# Editing a minibinder against a putative Acidilobus methyltransferase

The target is a putative methyltransferase from Acidilobus, and the starting design is a 77-residue minibinder. Every structure and outcome here is a computed view of the interface, not a measurement.

Target sequence: MVGDRELAARYDYGAEAYDELYGQEQVEKYEVGLRLLPPRGRVIDVGCGTGLLLEYMASTGLMSDVEELVCVDISGSMLSLASRRISALCPERCAAIIANAEALPFRDATFDVAYSFSVVNLLEYPAAAVAEIARVSRSSLVTLVPRVSDYRPGGWRRAGMAGKDEAYVRP

Starting design: MYISESILDGMTPEDMEIIIEHDEAYLKEEKKEEGLKLLKEIRKLAEEYFKAEGEEKKKIGKKIEEVSRKLFKVLMQ

Structure prediction before any mutation:
């Protein structure tokens, strides 16, 4: 009984993630973003939602360069779904931590690379989140949802478009 | 927090304490007693983990992962 429920959840999860991930816009966003700043070493996904970045990296072989992946989101419901994806794809070297992007529970330069796709310019205090992303990482990339706000990260390099999102890199 | 065993290899005692204090602040009032008990257990296991070596360290690490999975469920409610 419990095993059947777990298997059914995995199948439903996998199908749902496949549909979400292989939409043209999402694939292009991750493809371009990860080309602009390749994942390696200790990686954090800030505002990870249901863990689609992990799904993309696992399906494309990019996890082989990643020693550790930490997924952070403030939404408990999103992070619960991400934890299922972690269990299926990254049970040994991933973590899920509930946190506000504006106050990340990590020391300076803990991560080699930080990503935040389609998140920071939706936040109440995007500058604070961008500062925390920069603080905890050696290199970072953020993408901004189009036509949501006038916020742009100061001091970061504008790296063009990743799908419909504007991409900014701090090498 | 949910922390897999391998993540622990890259952590220091300070890293763990930062996350423990952070998780404590996120406990809802109605889950506070249960959550604090799990955090106390994680803190104790972490002290043992950072002192241990070899197979004993691996055993403690797996126990930390197990307890963190329980704590994660408490935090998500």

Near the binder's N-terminus, Y2, S4 and S6 hydrogen bond to the backbone of the target's E92–A96 stretch. Binder helix 2 lies across target I98 and P105, with its D15 forming a salt bridge to target R107. From helix 4, binder F72 and M76 reach the target helix bearing L79 and S83.

Each variant is made from, and compared with, the best design so far, called the parent sequence. All edits are to the binder.

## 1. Y2A+S4I

Binder Y2 pairs its backbone with target A96, while binder S4 hydrogen bonds to the backbone of target E92, R93 and C94. Introduced into the binder, Y2A+S4I gives a predicted affinity that is severely compromised. No reliable pose emerges. Losing the serine hydroxyl may loosen the N-terminus, but the two edits cannot be separated.

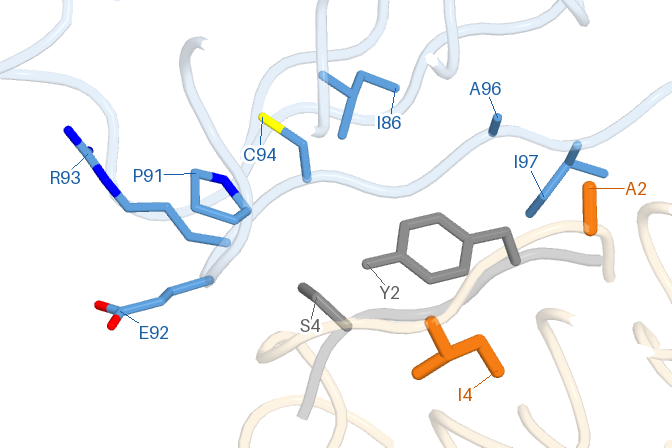
Y2A+S4I laid onto the parent's pose near target E92, C94 and A96, with old side chains gray, new ones orange and target residues blue. The close-ups each come from a single predicted structure, whose polar contacts are dashed; the text counts only contacts that most of the models share.

## 2. Y2F+D23H

Binder Y2 bonds to target A96 through its backbone, and binder D23 has no lasting contact. Per the predictions, Y2F+D23H appears to boost binding, and the variant becomes the parent sequence. The new F2 only grazes target A95 and A96, as H23 does target I97 and I98, while binder I19 gains contact with target P105 and F106. Removing a negative charge beside a hydrophobic strand may help, though either edit could be responsible.

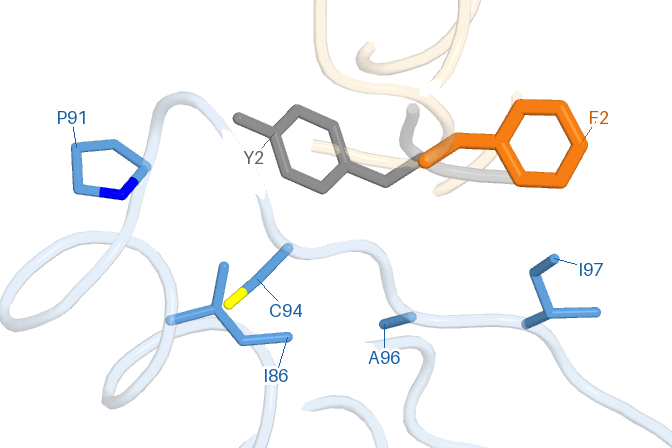
Y2F near target I86, C94 and A96.

## 3. Y26Q

On helix 2, binder Y26 rests against target I74 and I98 and hydrogen bonds to the backbone of target N100. Predicted affinity for the target after Y26Q: sharply reduced. The binder can no longer be placed with confidence. Glutamine can still hydrogen bond, so the likely loss is the ring's reach and hydrophobic surface.

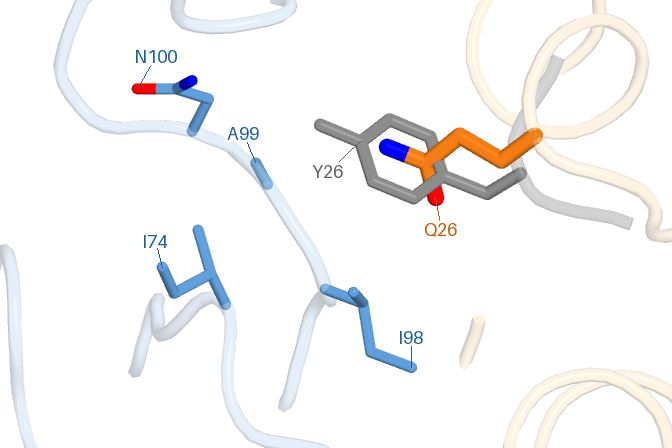
Y26Q near target I74, I98 and N100.

## 4. M76W

At the end of helix 4, binder M76 touches target G76, L79 and I98. What M76W does is greatly boost predicted binding, and it joins the parent sequence. Tryptophan keeps those contacts and adds target S80, S83 and A96, probably because its broad ring spans the space between helix and strand. The pose also shifts: binder S4 and S6 now hydrogen bond to target E68, and binder I7 meets target V70.

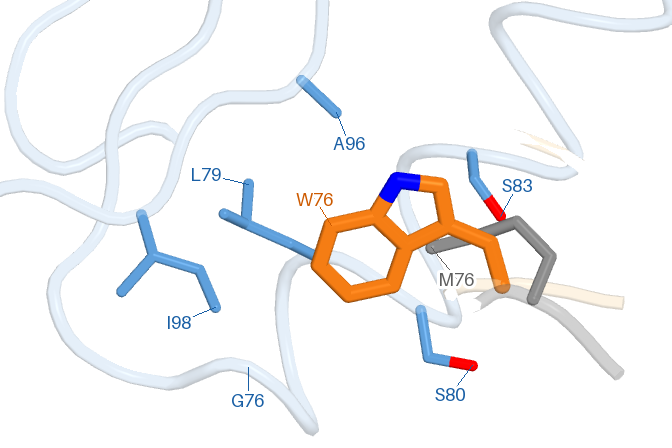
M76W among target L79, S80, S83, A96 and I98, with the old binder laid onto the new pose.

## 5. I7H

On helix 1, binder I7 sits against target V70 and F111. Once introduced, I7H leaves the computed affinity heavily compromised. The pose shifts, and histidine hydrogen bonds to target E68, which binder S4 and S6 release. The hydrophobic patch seems to suit an aliphatic side chain better than a polar ring.

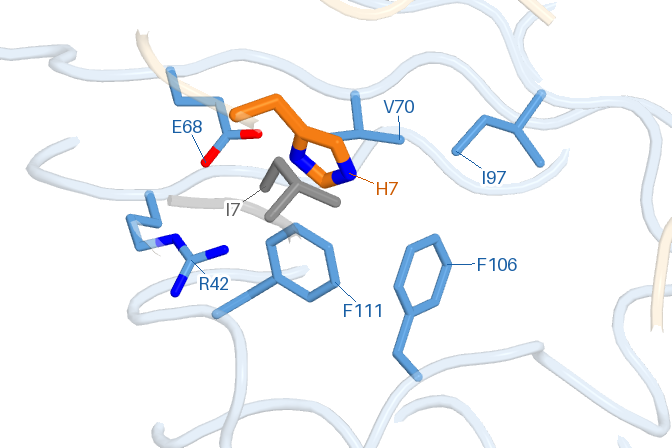
I7H near target E68, V70 and F111.

## 6. M11W+W76N

Binder M11, in a loop, touches target F106 and makes a backbone hydrogen bond to target R107, while binder W76 spans the helix and strand. In the modelling, M11W+W76N appears to compromise binding badly. In a shifted pose, W11 merely brushes target R42 and E68, and N76 retains only target G76. Both positions lose hydrophobic contact, so either could account for the drop.

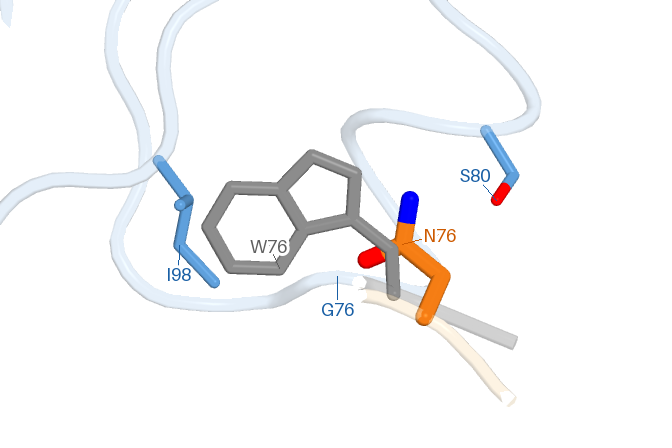
W76N near target G76, S80 and I98, with the old binder laid onto the new pose.

## 7. H22F+H23S

On helix 2, binder H22 and H23 both hydrogen bond to the backbone of target I98 and together cover target I97 through A99. Expected affinity after H22F+H23S: about unchanged, so the parent sequence stays. The new F22 leans on target I74 and I98, while S23 has no steady partner. Added contacts here and elsewhere may offset the lost hydrogen bonds.

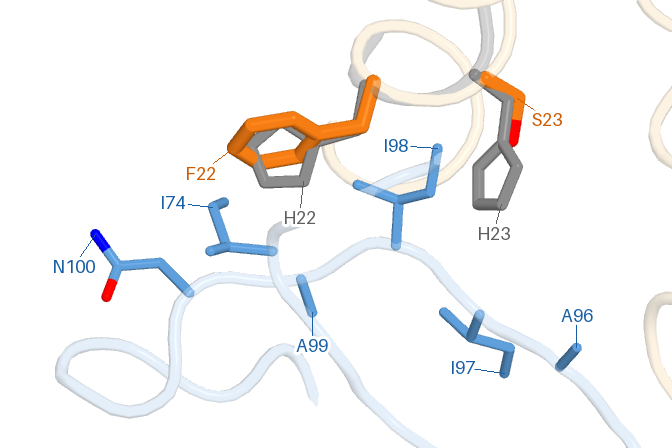
H22F+H23S near target I74, I97, I98 and A99.

## 8. F2Y+M11W

Binder F2 skims target A95 and A96, and binder M11 contacts target F106 and R107. What F2Y+M11W does is steeply reduce modelled binding. The binder takes a different pose, where its Y2 contacts target S83 and I86 and hydrogen bonds to target S87 and A96, and its W11 bonds to target E68. Tryptophan may be too bulky for methionine's place, which would also fit variant 6, but M11W is not tested alone.

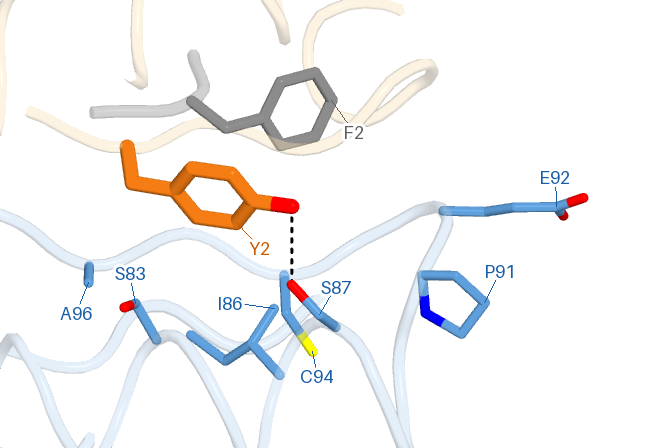
F2Y near target S83, I86, S87 and A96.

## 9. D15W+W76F

On helix 2, binder D15 lies against target P105 and F106, while binder W76 reaches from target L79 across to I98. Built into the binder, D15W+W76F gives a predicted affinity that is much lower. The new W15 keeps its neighbours and adds target R107. Binder F76 holds most of its site but loses target G76 and S83, and binder H22 lets go of target I98. The smaller ring, the added bulk at position 15, or both may be the cause.

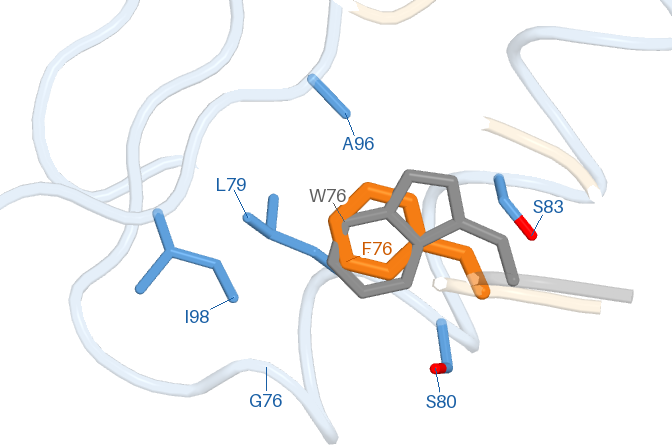
W76F among target G76, L79, S80, S83, A96 and I98.

## 10. F72T

On helix 4, binder F72 touches target S83 and I86. Per the computation, F72T appears to be roughly neutral, and it is not carried forward. Threonine makes no lasting contact, and binder Q77 loses its hydrogen bond to target S87. This part of the interface probably contributes little.

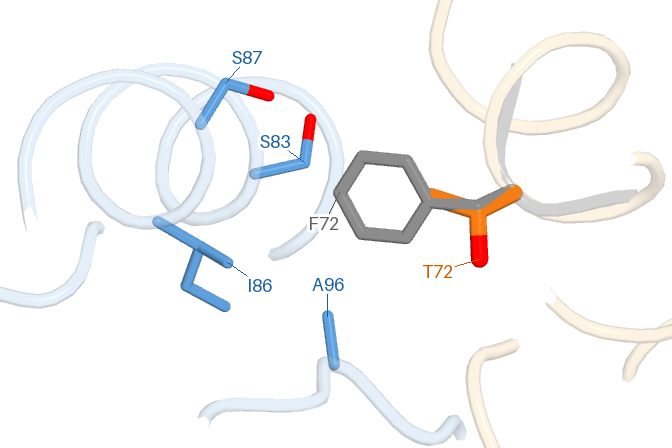
F72T near target S83, I86 and S87.

## 11. S6K+W76Y

On helix 1, binder S6 hydrogen bonds to target E68 and, through its backbone, target R42. Binder W76 sits between the target's helix and strand. Modelled affinity after S6K+W76Y: greatly reduced. The pose shifts, taking K6 to target E92 and R93, while Y76 touches only target G76, L79 and I98, as methionine did. Tyrosine may be unable to support the arrangement tryptophan brought, though the lysine could also disrupt it.

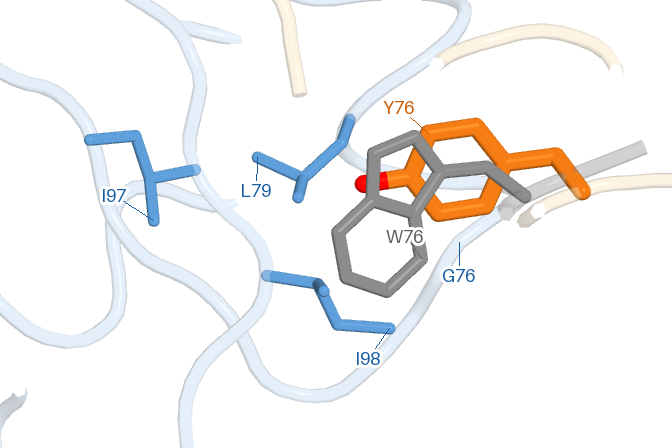
W76Y near target G76, L79 and I98, with the old binder laid onto the new pose.

## 12. I19F

On helix 2, binder I19 contacts target I97 and P105. What I19F does, basically, is leave predicted binding as it was, and the parent sequence stands. Phenylalanine keeps only target I97, while binder M1 picks up target I86 and A95. Small gains and losses may cancel.

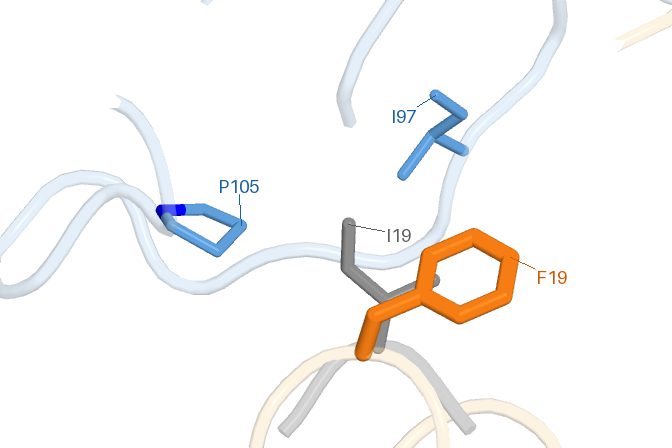
I19F beside target I97 and P105.

## 13. I7H+W76A

Binder I7 covers target V70 and F111, and binder W76 covers the site around target L79 and I98. Introduced together, I7H+W76A gives an expected affinity that is seriously compromised. The pose shifts, H7 again turns to target E68, and A76 reaches only target G76. Alanine probably leaves its site underfilled, but I7H alone already causes a large predicted loss, so alanine's share is unknown.

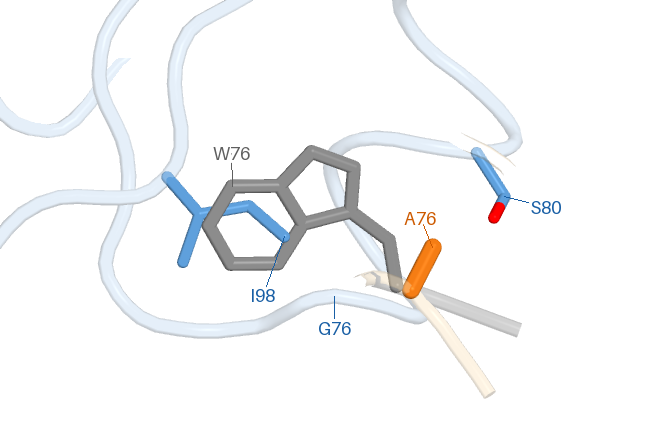
W76A near target G76, S80 and I98, with the old binder laid onto the new pose.

## 14. S4H+I7E

Binder S4 hydrogen bonds to target E68, and binder I7 rests on target V70 and F111. By the predictions, S4H+I7E appears to compromise binding severely. There is no trustworthy pose to inspect. A carboxylate plausibly suits neither the hydrophobic patch nor the nearby acidic target E68, although S4H may contribute.

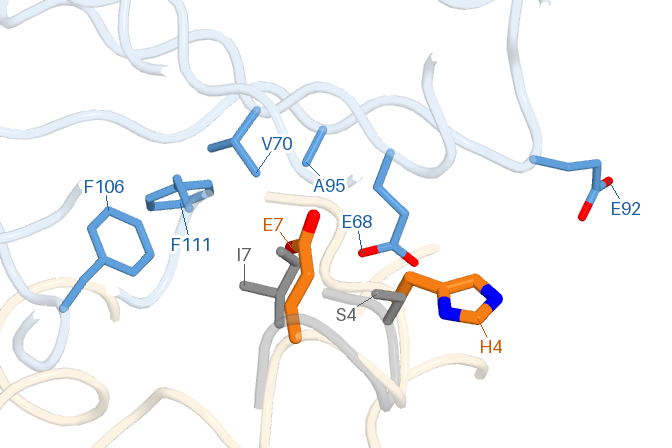
S4H+I7E laid onto the parent's pose near target E68, V70 and F111.

## 15. S4R

In the N-terminal loop, binder S4 hydrogen bonds to target E68. Computed affinity after S4R: essentially unchanged, and the edit is not kept. Arginine forms a salt bridge with target E68, touches target R93 and bonds to the backbone of target E92. The cost of desolvating and ordering a long charged side chain may cancel these gains.

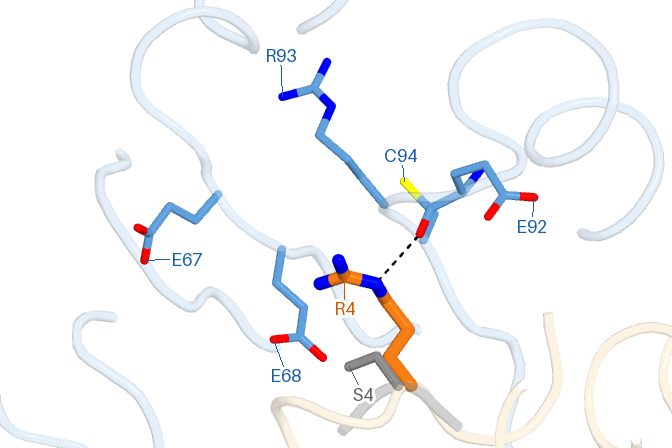
S4R near target E68, E92 and R93.

## The resulting design

The best design overall is variant 4, which carries Y2F+D23H+M76W. It has a confidently modelled interface and is predicted to bind far better than the start.

Final sequence: MFISESILDGMTPEDMEIIIEHHEAYLKEEKKEEGLKLLKEIRKLAEEYFKAEGEEKKKIGKKIEEVSRKLFKVLWQ

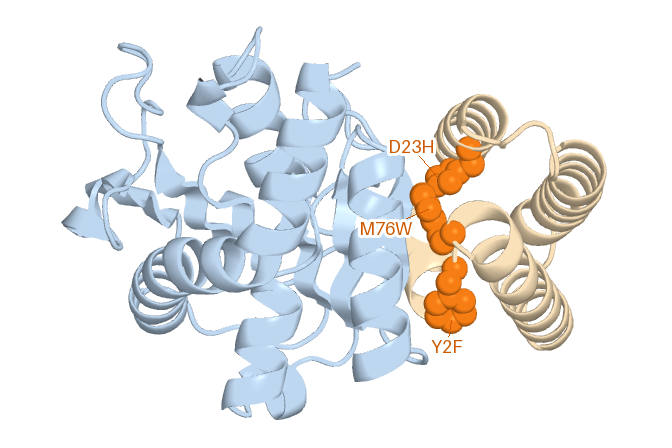
The whole final complex, with the target pale blue, the binder pale orange and the side chains of Y2F+D23H+M76W as orange spheres.

## What this target wants from a binder

The predictions favor three hydrophobic anchors on the binder: tryptophan at position 76, between the target's L79–S83 helix and A96–I98 strand; an aliphatic residue such as isoleucine at 7, on target V70 and F111; and tyrosine at 26, against target I98. They also favor binder F2 and H23, judged as a pair, and less certainly methionine at 11 against target F106.

Binder positions 4, 19 and 72 tolerate the single edits tried, as 22 and 23 do their joint edit, but none brings a predicted gain, even with a new salt bridge.

The predictions argue against a polar side chain at binder position 7 and against losing the ring at 26. Tryptophan at 11 or 15 and smaller residues at 76 also look best avoided, though that evidence comes only from paired edits or, for methionine at 76, from the comparison with tryptophan.